Side-chain substitutions in an antibody Fv directed at an ATP-cone domain

The site on this ATP-cone domain-containing protein from Clostridiaceae posed a problem of mixed chemistry. Its largely helical surface placed lysines and arginines beside acidic residues, with isoleucines between them. A binder had to cover the hydrocarbon without stranding the neighbouring charges, which are costly to remove from water unless given a partner.

Target sequence: MKIIKKDGRIQDLEVEKIKNSIWGASKDSNTIINESDLKILTNRVIKIVTEIRGRDGITSSYEVQAIIIESLYKDGFKRIANAYLRY

Starting Fv: VH: QVQLVQSGGGLVQPGGSLRVSCAASGFTLSGYYMDWVRQAPGKGFEWVGRSFQSRLYSTTEYAASVRGRFTISRHTSEDLLYLELNTVKTEDTAVYFCAREFLELDSSGNPLDLFEIWGQGTMVTVSS VL: DIQMTQSPSSVSASVGDRVIITCRASQGISSYLAWYQQKPGRAPRLLIYDASTLYSGVPSRFSGRGSGTEFTLTINSLQPEDFATYYCQQFYSLPWTFGGGTKVEIK

Here is the predicted structure of the unmutated complex.
């Protein structure tokens, strides 16, 4: 899976980068997210993106961001989702 | 405690209709891929269909044997998954299971599309 | 559709025995295979995913191996609670398909 970054660069989609961005938003919102919930959210984002684009497809940072935000709201992490929106 | 609790089912005549229900307990149904799988008496398993629903993306897939006759739907506010069996045939007689798909990745970051949590099963008998 | 063939269809064994169950795919499925255990009147339970990885809470006497088209489930030192029917399932492509099952019975 490839991802188009906001600056137009194309990179491999890295699961760890998605995990770290959610973790960063957790810290910015002063909301504790446990490792189990972080893993579930991260894996859900990957599963959804893979279903939409296919294993060898291309996604974008904007598409991934939208999926992350929706997943955070659905799991009850409203404060983290709001912090994520500011980036 | 994570579980799937099924209800509905029973006896139905050929050509009739029936609904089977699946309730999520200990987790939110939204954000999970959910499947229906059936097992005819004394037989193996047959995949029936798959659904996912969110605000950004939704999908429903059906096995060829049931496409156009069965419908998978969700009651989002009550964490309920439904299977509506329409125009049923005697070949549809089976125990129907709902299942929640696994949320794990392989070492290459690819999703593992298999069934982690199963409901207890609901018997549907199609007989005149 | 990917056809999954299991063998044997049944096996009679004693507590402490080693049991080997085979699953064959009609085409290459990489490692995208799961193993389930089902007891009569019960739902299946996940044992092994990705061909060889034990699911959480599954005893280490269960092991899986294989890739491509040939896969095995091994039960080392069979226990009384292991008498059940075992199914493989491919999750390489839709429709998901299952093996016909292997019933492990007490000798």
């Amino acid at each position: 899976m490839k991802i188009i970054k906001k600056d137009g660069r194309i990179q491999d989609l890295e699961v760890e980068k998605i995990k770290n961005s959610i973790w960063g938003a957790s810290k910015d919102s002063n909301t504790i997210i446990n490792e189990s919930d972080l893993k579930i959210l991260t894996n859900r984002v990957i599963k959804i993106v893979t279903e939409i684009r296919g294993r060898d497809g291309i996604t974008s940072s904007y598409e991934v961001q939208a999926i992350i935000i929706e997943s955070l709201y659905k799991d009850g992490f409203k404060r983290i989702a709001n912090a994520y929106l500011r980036y | 405690q994570v579980q799937l609790v099924q209800s509905g089912g029973g006896l139905v005549q050929p050509g009739g209709s029936l609904r089977v229900s699946c309730a999520a307990s200990g987790f939110t149904l939204s954000g999970y891929y959910m499947d229906w799988v059936r097992q005819a008496p004394g037989k193996g398993f047959e995949w029936v269909g798959r659904s996912f629903q969110s605000r950004l993306y939704s999908t429903t897939e059906y096995a060829a044997s049931v496409r156009g006759r069965f419908t998978i739907s969700r009651h989002t506010s009550e964490d309920l998954l439904y299977l509506e069996l329409n125009t049923v045939k005697t070949e549809d007689t089976a125990v129907y299971f709902c299942a929640r798909e696994f949320l794990e990745l392989d070492s290459s970051g690819n999703p593992l599309d298999l069934f982690e949590i199963w409901g207890q099963g609901t018997m549907v008998t199609v007989s005149s | 559709d990917i056809q999954m063939t299991q063998s044997p269809s049944s096996v009679s064994a004693s507590v402490g025995d080693r049991v080997i169950i085979t699953c064959r795919a009609s085409q290459g499925i990489s490692s995208y295979l799961a193993w389930y255990q089902q007891k009569p009147g019960r739902a299946p339970r996940l044992l092994i995913y990705d061909a060889s990885t034990l699911y959480s809470g599954v005893p280490s006497r269960f092991s899986g191996r294989g890739s491509g088209t040939e896969f095995t489930l091994t039960i080392n030192s069979l226990q009384p609670e292991d008498f059940a029917t075992y199914y493989c399932q491919q999750f390489y492509s839709l429709p998901w398909t299952f093996g016909g099952g292997t019933k492990v019975e007490i000798k």

All structures and binding outcomes described here came from a structure prediction model, and none was measured in the laboratory. Residues are numbered sequentially along each chain, not by an antibody scheme. Binder residues carry the label VH or VL, and unlabelled residues belong to the target. Each candidate was compared with the parent sequence, the best design up to that point.

(1) The first candidate changed three residues in the third VH loop: F to Y at position 102, L to N at position 112 and D to E at position 113. All three had met K47, VH F102 by a backbone hydrogen bond, VH L112 marginally and VH D113 by a salt bridge. Predicted affinity fell sharply, and the set was discarded. The model could not place the Fv reliably. The surroundings of K47 may have been disturbed, but no single substitution could be blamed.

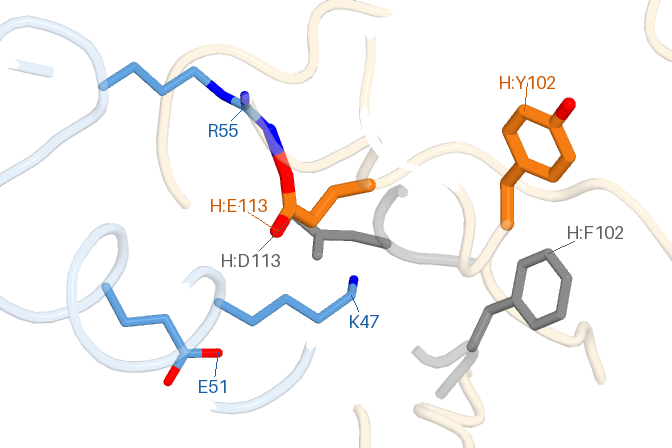
D to E at VH position 113 and F to Y at VH position 102, with old side chains in gray, new ones in orange and target K47, E51 and R55 in blue. Only one of the repeated predictions is pictured each time, with dashes for its possible hydrogen bonds; the text goes by what most predictions agree on, which may be fewer bonds.

(2) D to W at VH position 113 replaced the aspartate that paired with K47 while lying close to the like charge of E51. The substitution was predicted to be very damaging and was not kept. No dependable complex emerged, which suggested that this parent sequence could not absorb the lost charge, the added bulk or both.

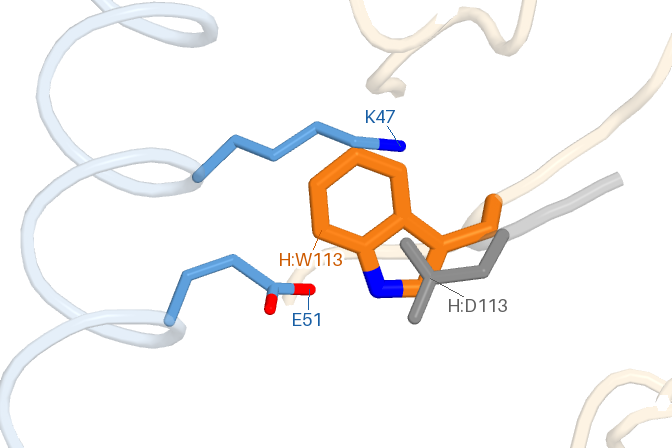
D to W at VH position 113, superimposed on the parent pose beside K47 and E51.

(3) S to Q at VH position 54 lengthened a residue that had hydrogen-bonded to E70. It was predicted to be harmless but offered no advantage, so serine stayed. Glutamine rested against E70 without that bond, implying that the bond was dispensable or that packing made up for it.

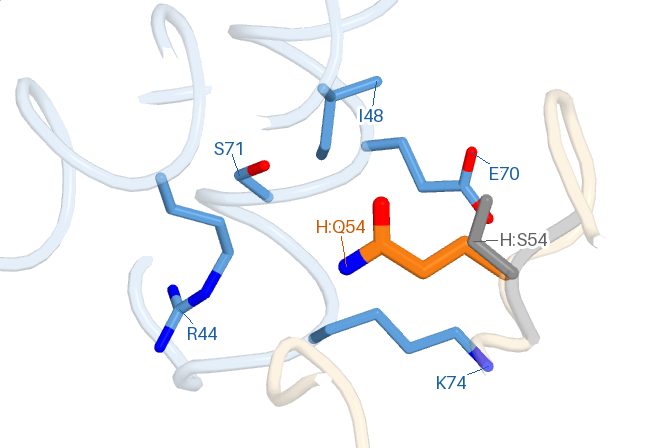
S to Q at VH position 54, with R44, I48, E70, S71 and K74.

(4) This candidate combined Y to Q at VH position 33, Y to R at VH position 57 and F to I at VL position 91. VH Y33 had lain against K47 and E51, VH Y57 had covered I48, E51 and I52, and VL F91 had grazed R55. A large predicted loss followed, and the parent sequence stood. The binding mode became uncertain. Removing three aromatic rings plausibly cost too much packing, though their shares could not be separated.

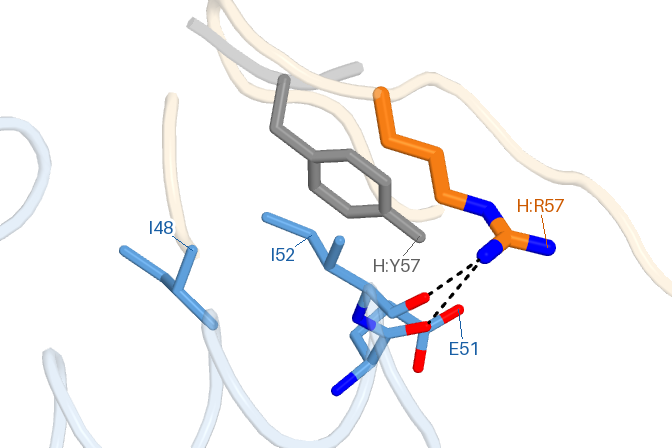
Y to R at VH position 57, with I48, E51 and I52.

(5) L to K at VH position 56 put a charge where leucine had packed against A66 and E70 and bonded to E70 through the backbone. Predicted affinity hardly moved, and leucine was retained. The Fv shifted, leaving the lysine only brushing K74. VH R55 gained bonds to D37 and D75, while VH F52 moved from I48 to R44 and VH G31 lost its bond to R44. Gains and losses apparently cancelled.

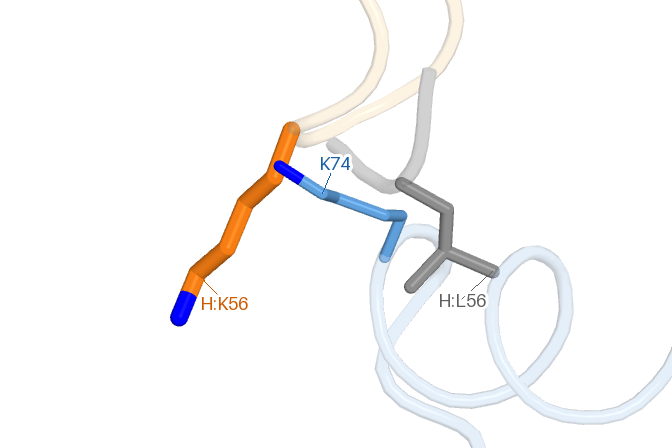
L to K at VH position 56 near K74, with the old binder superimposed on the new pose.

(6) S to Q at VH position 54 returned, alongside N to T at VH position 110 and W to F at VL position 96. The serine had bonded to E70, the asparagine had skimmed R55 and the tryptophan had made no stable target contact. The set was predicted to be tolerated without benefit and was not adopted. Glutamine again lay against E70, threonine settled against R55 and phenylalanine found no steady partner, a modest rearrangement consistent with the unchanged prediction.

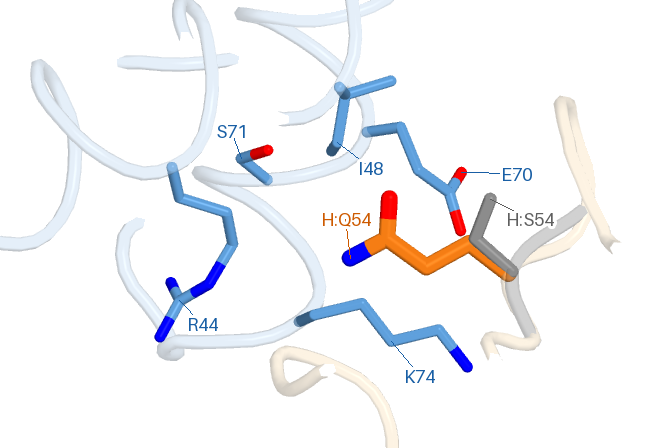
S to Q at VH position 54, shown among R44, I48, E70, S71 and K74.

(7) Four substitutions came together: G to W at VH position 31, S to M at VH position 54, E to D at VH position 116 and Y to Q at VL position 92. VH G31 had made a backbone hydrogen bond to R44, VH S54 had bonded to E70, VH E116 had lacked a steady contact and VL Y92 had only just reached R55. Predicted affinity rose, and this candidate became the parent sequence.

VH W31 kept the backbone bond, packed against D37, D75 and F77, and hydrogen-bonded to D75. VH M54 reached I48, I67, E70 and K74, whereas the other two positions changed little. Backbone bonds from VH R55 and VH L56 to E70 were lost, but VH R55 formed a salt bridge with it. The extra surface buried by tryptophan and methionine was the likeliest explanation, although neither was tested alone.

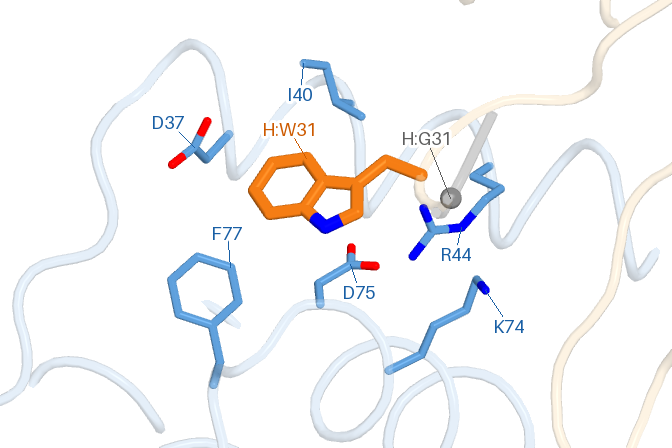
G to W at VH position 31 with D37, I40, R44, K74, D75 and F77, the old binder superimposed on the new pose.

(8) D to W at VH position 113 was tried in the new parent sequence, where the aspartate still paired with K47 near E51. Once more it was predicted to be severely harmful and was dropped. The model settled on no clear pose, so the recently adopted substitutions had evidently not made this exchange acceptable.

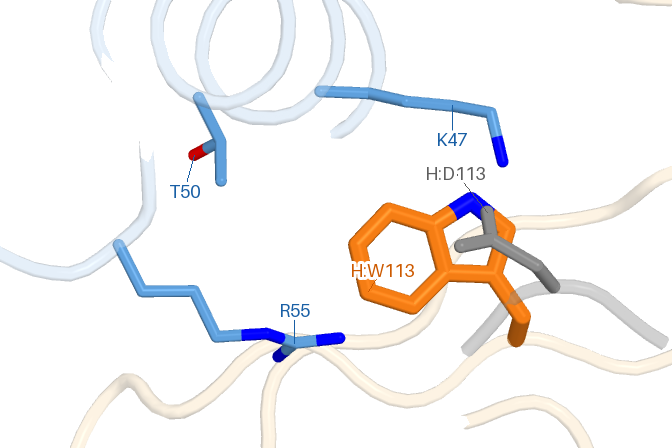
D to W at VH position 113, superimposed on the parent pose with K47, T50 and R55.

(9) This candidate carried Y to R at VH position 33, P to D at VH position 111, L to D at VH position 112 and Y to Q at VL position 32. VH Y33 had packed against K47 and E51 and hydrogen-bonded to the latter. VH P111 had rested on K47 and T50, VH L112 had grazed K47, and VL Y32 had lain against R55. Predicted affinity dropped steeply, and nothing was carried forward. No reliable pose remained. Three new charges around K47 may have been a poor exchange for close-fitting neutral side chains.

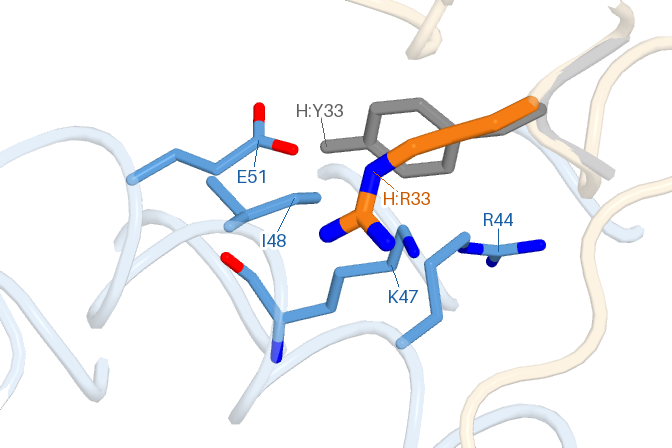
Y to R at VH position 33, superimposed on the parent pose with R44, K47, I48 and E51.

(10) Three VH substitutions followed: Y to R at position 32, T to K at position 59 and L to M at position 105. The tyrosine had packed against I40, the threonine had brushed E51, and the leucine had sat among V15, N43 and I46. The result was a heavy predicted loss, leaving the parent sequence unchanged. The Fv could not be positioned with confidence. Added positive charge near the basic residues of the site, or a poorer fit at VH position 105, might have been responsible.

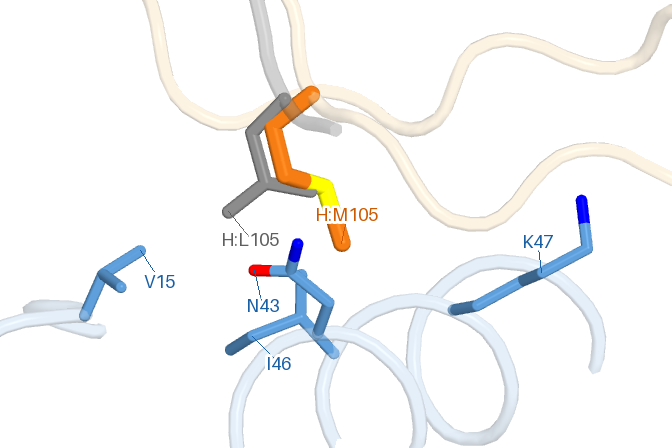
L to M at VH position 105, with V15, N43, I46 and K47.

(11) G to I at VH position 109 was combined with N to D at VH position 110 and Y to N at VL position 32. The glycine had lightly touched V15 and I46, and the other two residues had packed against R55. The combination was predicted to be highly damaging and was set aside. It yielded no trustworthy structure. A branched side chain in place of glycine could have strained the loop, and R55 had also lost an aromatic neighbour.

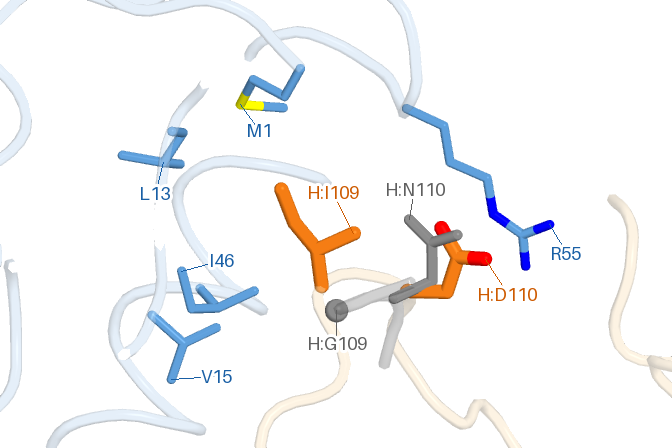
G to I at VH position 109 and N to D at VH position 110, with M1, L13, V15, I46 and R55.

(12) F to Y at VL position 91 added a hydroxyl to a ring that had made only slight contact with R55. This single substitution gave a large predicted gain and entered the parent sequence. VL Y91 formed a hydrogen bond with R55 involving the backbone, and VH L112 gained a backbone bond to K47, while VH N110 lost its packing on R55. The tyrosine probably helped both by anchoring the target loop and by seating the adjacent VH loop better.

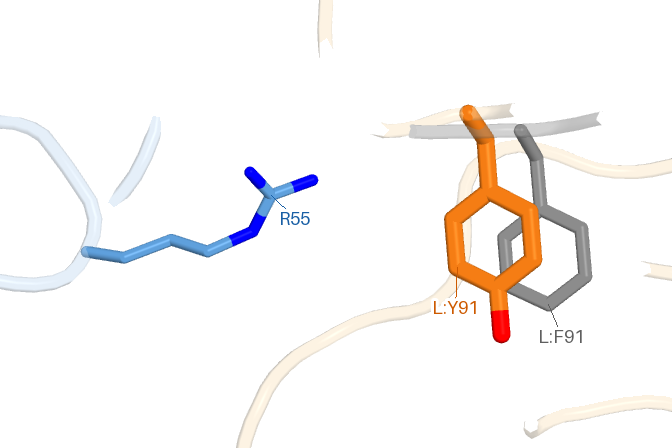
F to Y at VL position 91, with R55.

(13) This candidate joined Q to D at VH position 53, D to W at VH position 113 and S to K at VL position 93. VH Q53 had made a backbone bond to K74, and VL S93 had no steady contact. VH D113 now bridged both K47 and R55, still close to E51. The set was predicted to be advantageous and became the parent sequence.

VH W113 packed against K47, T50, E51 and R55 and hydrogen-bonded to E51, replacing a like-charge encounter. VH D53 kept the bond to K74, and VL K93 had no lasting partner. VH M54 also reached S71, and VH Y57 extended to I67 and E70. Because the same tryptophan had twice brought a predicted loss, its acceptance presumably depended on VL Y91, on the accompanying substitutions or on both.

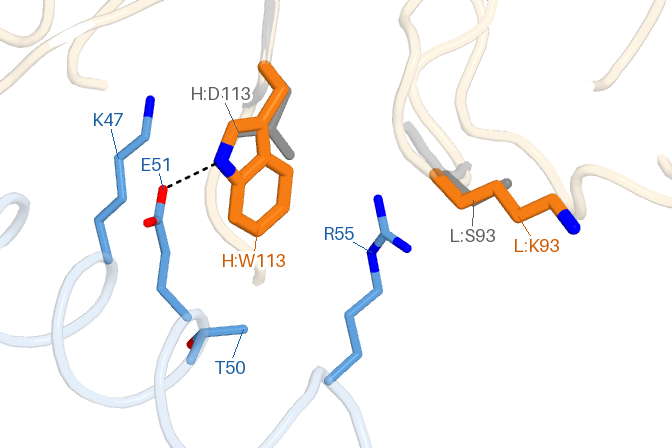
D to W at VH position 113 and S to K at VL position 93, with K47, T50, E51 and R55.

(14) E to D at VH position 101 shortened an acid that formed a salt bridge with K47 and lay near E51. Predicted affinity fell, so glutamate was kept. The salt bridge survived and VH L103 gained contact with K47, but VH Y33 lost its packing on K47 and E51. The shorter side chain may have held the lysine in a position less suited to its other neighbours.

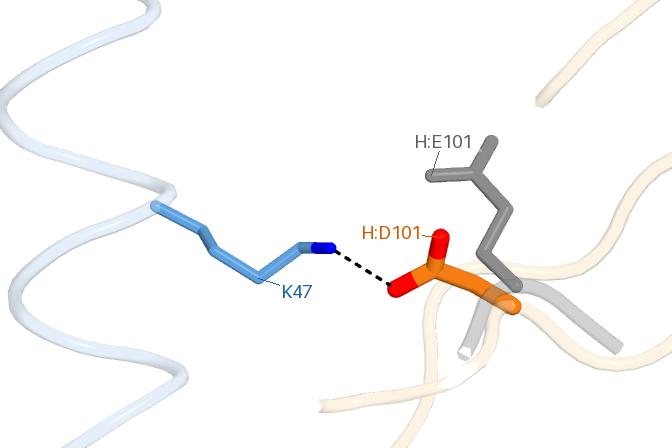
E to D at VH position 101, with K47.

(15) Y to V at VH position 32 accompanied L to F at VH position 105 and Y to D at VL position 32. VH Y32 had by then only grazed I40, VH L105 had packed among V15, N43 and I46, and VL Y32 had rested against R55. The candidate was predicted to be very harmful and was not retained. Its pose was unresolved. Crowding by phenylalanine and loss of the ring beside R55 were both plausible causes.

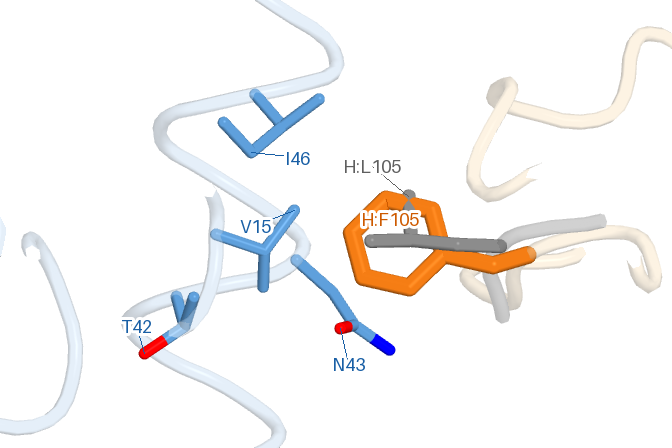
L to F at VH position 105, with V15, T42, N43 and I46.

Candidate 13 was the best design overall, with a confidently modelled interface and predicted affinity far above that of the starting Fv. It carried W31, D53, M54, W113 and D116 in VH, and Y91, Q92 and K93 in VL.

Final Fv: VH: QVQLVQSGGGLVQPGGSLRVSCAASGFTLSWYYMDWVRQAPGKGFEWVGRSFDMRLYSTTEYAASVRGRFTISRHTSEDLLYLELNTVKTEDTAVYFCAREFLELDSSGNPLWLFDIWGQGTMVTVSS VL: DIQMTQSPSSVSASVGDRVIITCRASQGISSYLAWYQQKPGRAPRLLIYDASTLYSGVPSRFSGRGSGTEFTLTINSLQPEDFATYYCQQYQKLPWTFGGGTKVEIK

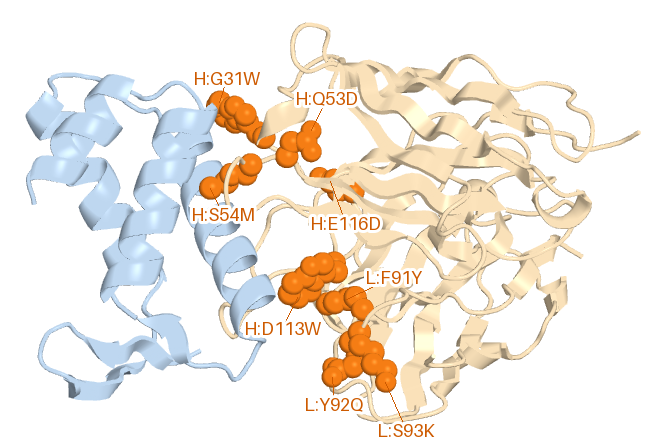
The final complex, with the target in pale blue, the binder in pale orange and side chains differing from the start as orange spheres.

The predictions favored a binder that surrounded K47 with both charge and packing: glutamate rather than aspartate at VH position 101, together with VH Y33, VH P111 and, in a suitable background, VH W113. At R55 they favored tyrosine at VL position 91, the only gain traced to one substitution, with VL Y32 alongside. The best model also placed large, mostly nonpolar side chains on the other patches: VH W31 at I40 and F77, VH F52, VH M54 and VH Y57 around I48, and VH L105 at V15 and I46. Salt bridges from VH E104 to K39 and from VH R55 to E70 completed the interface.

The predictions disfavored exchanging the contacting tyrosines for polar or charged residues, or replacing VH L105, although those changes were only tested in combinations. They also argued against introducing tryptophan at VH position 113 without the supporting substitutions present in the final design.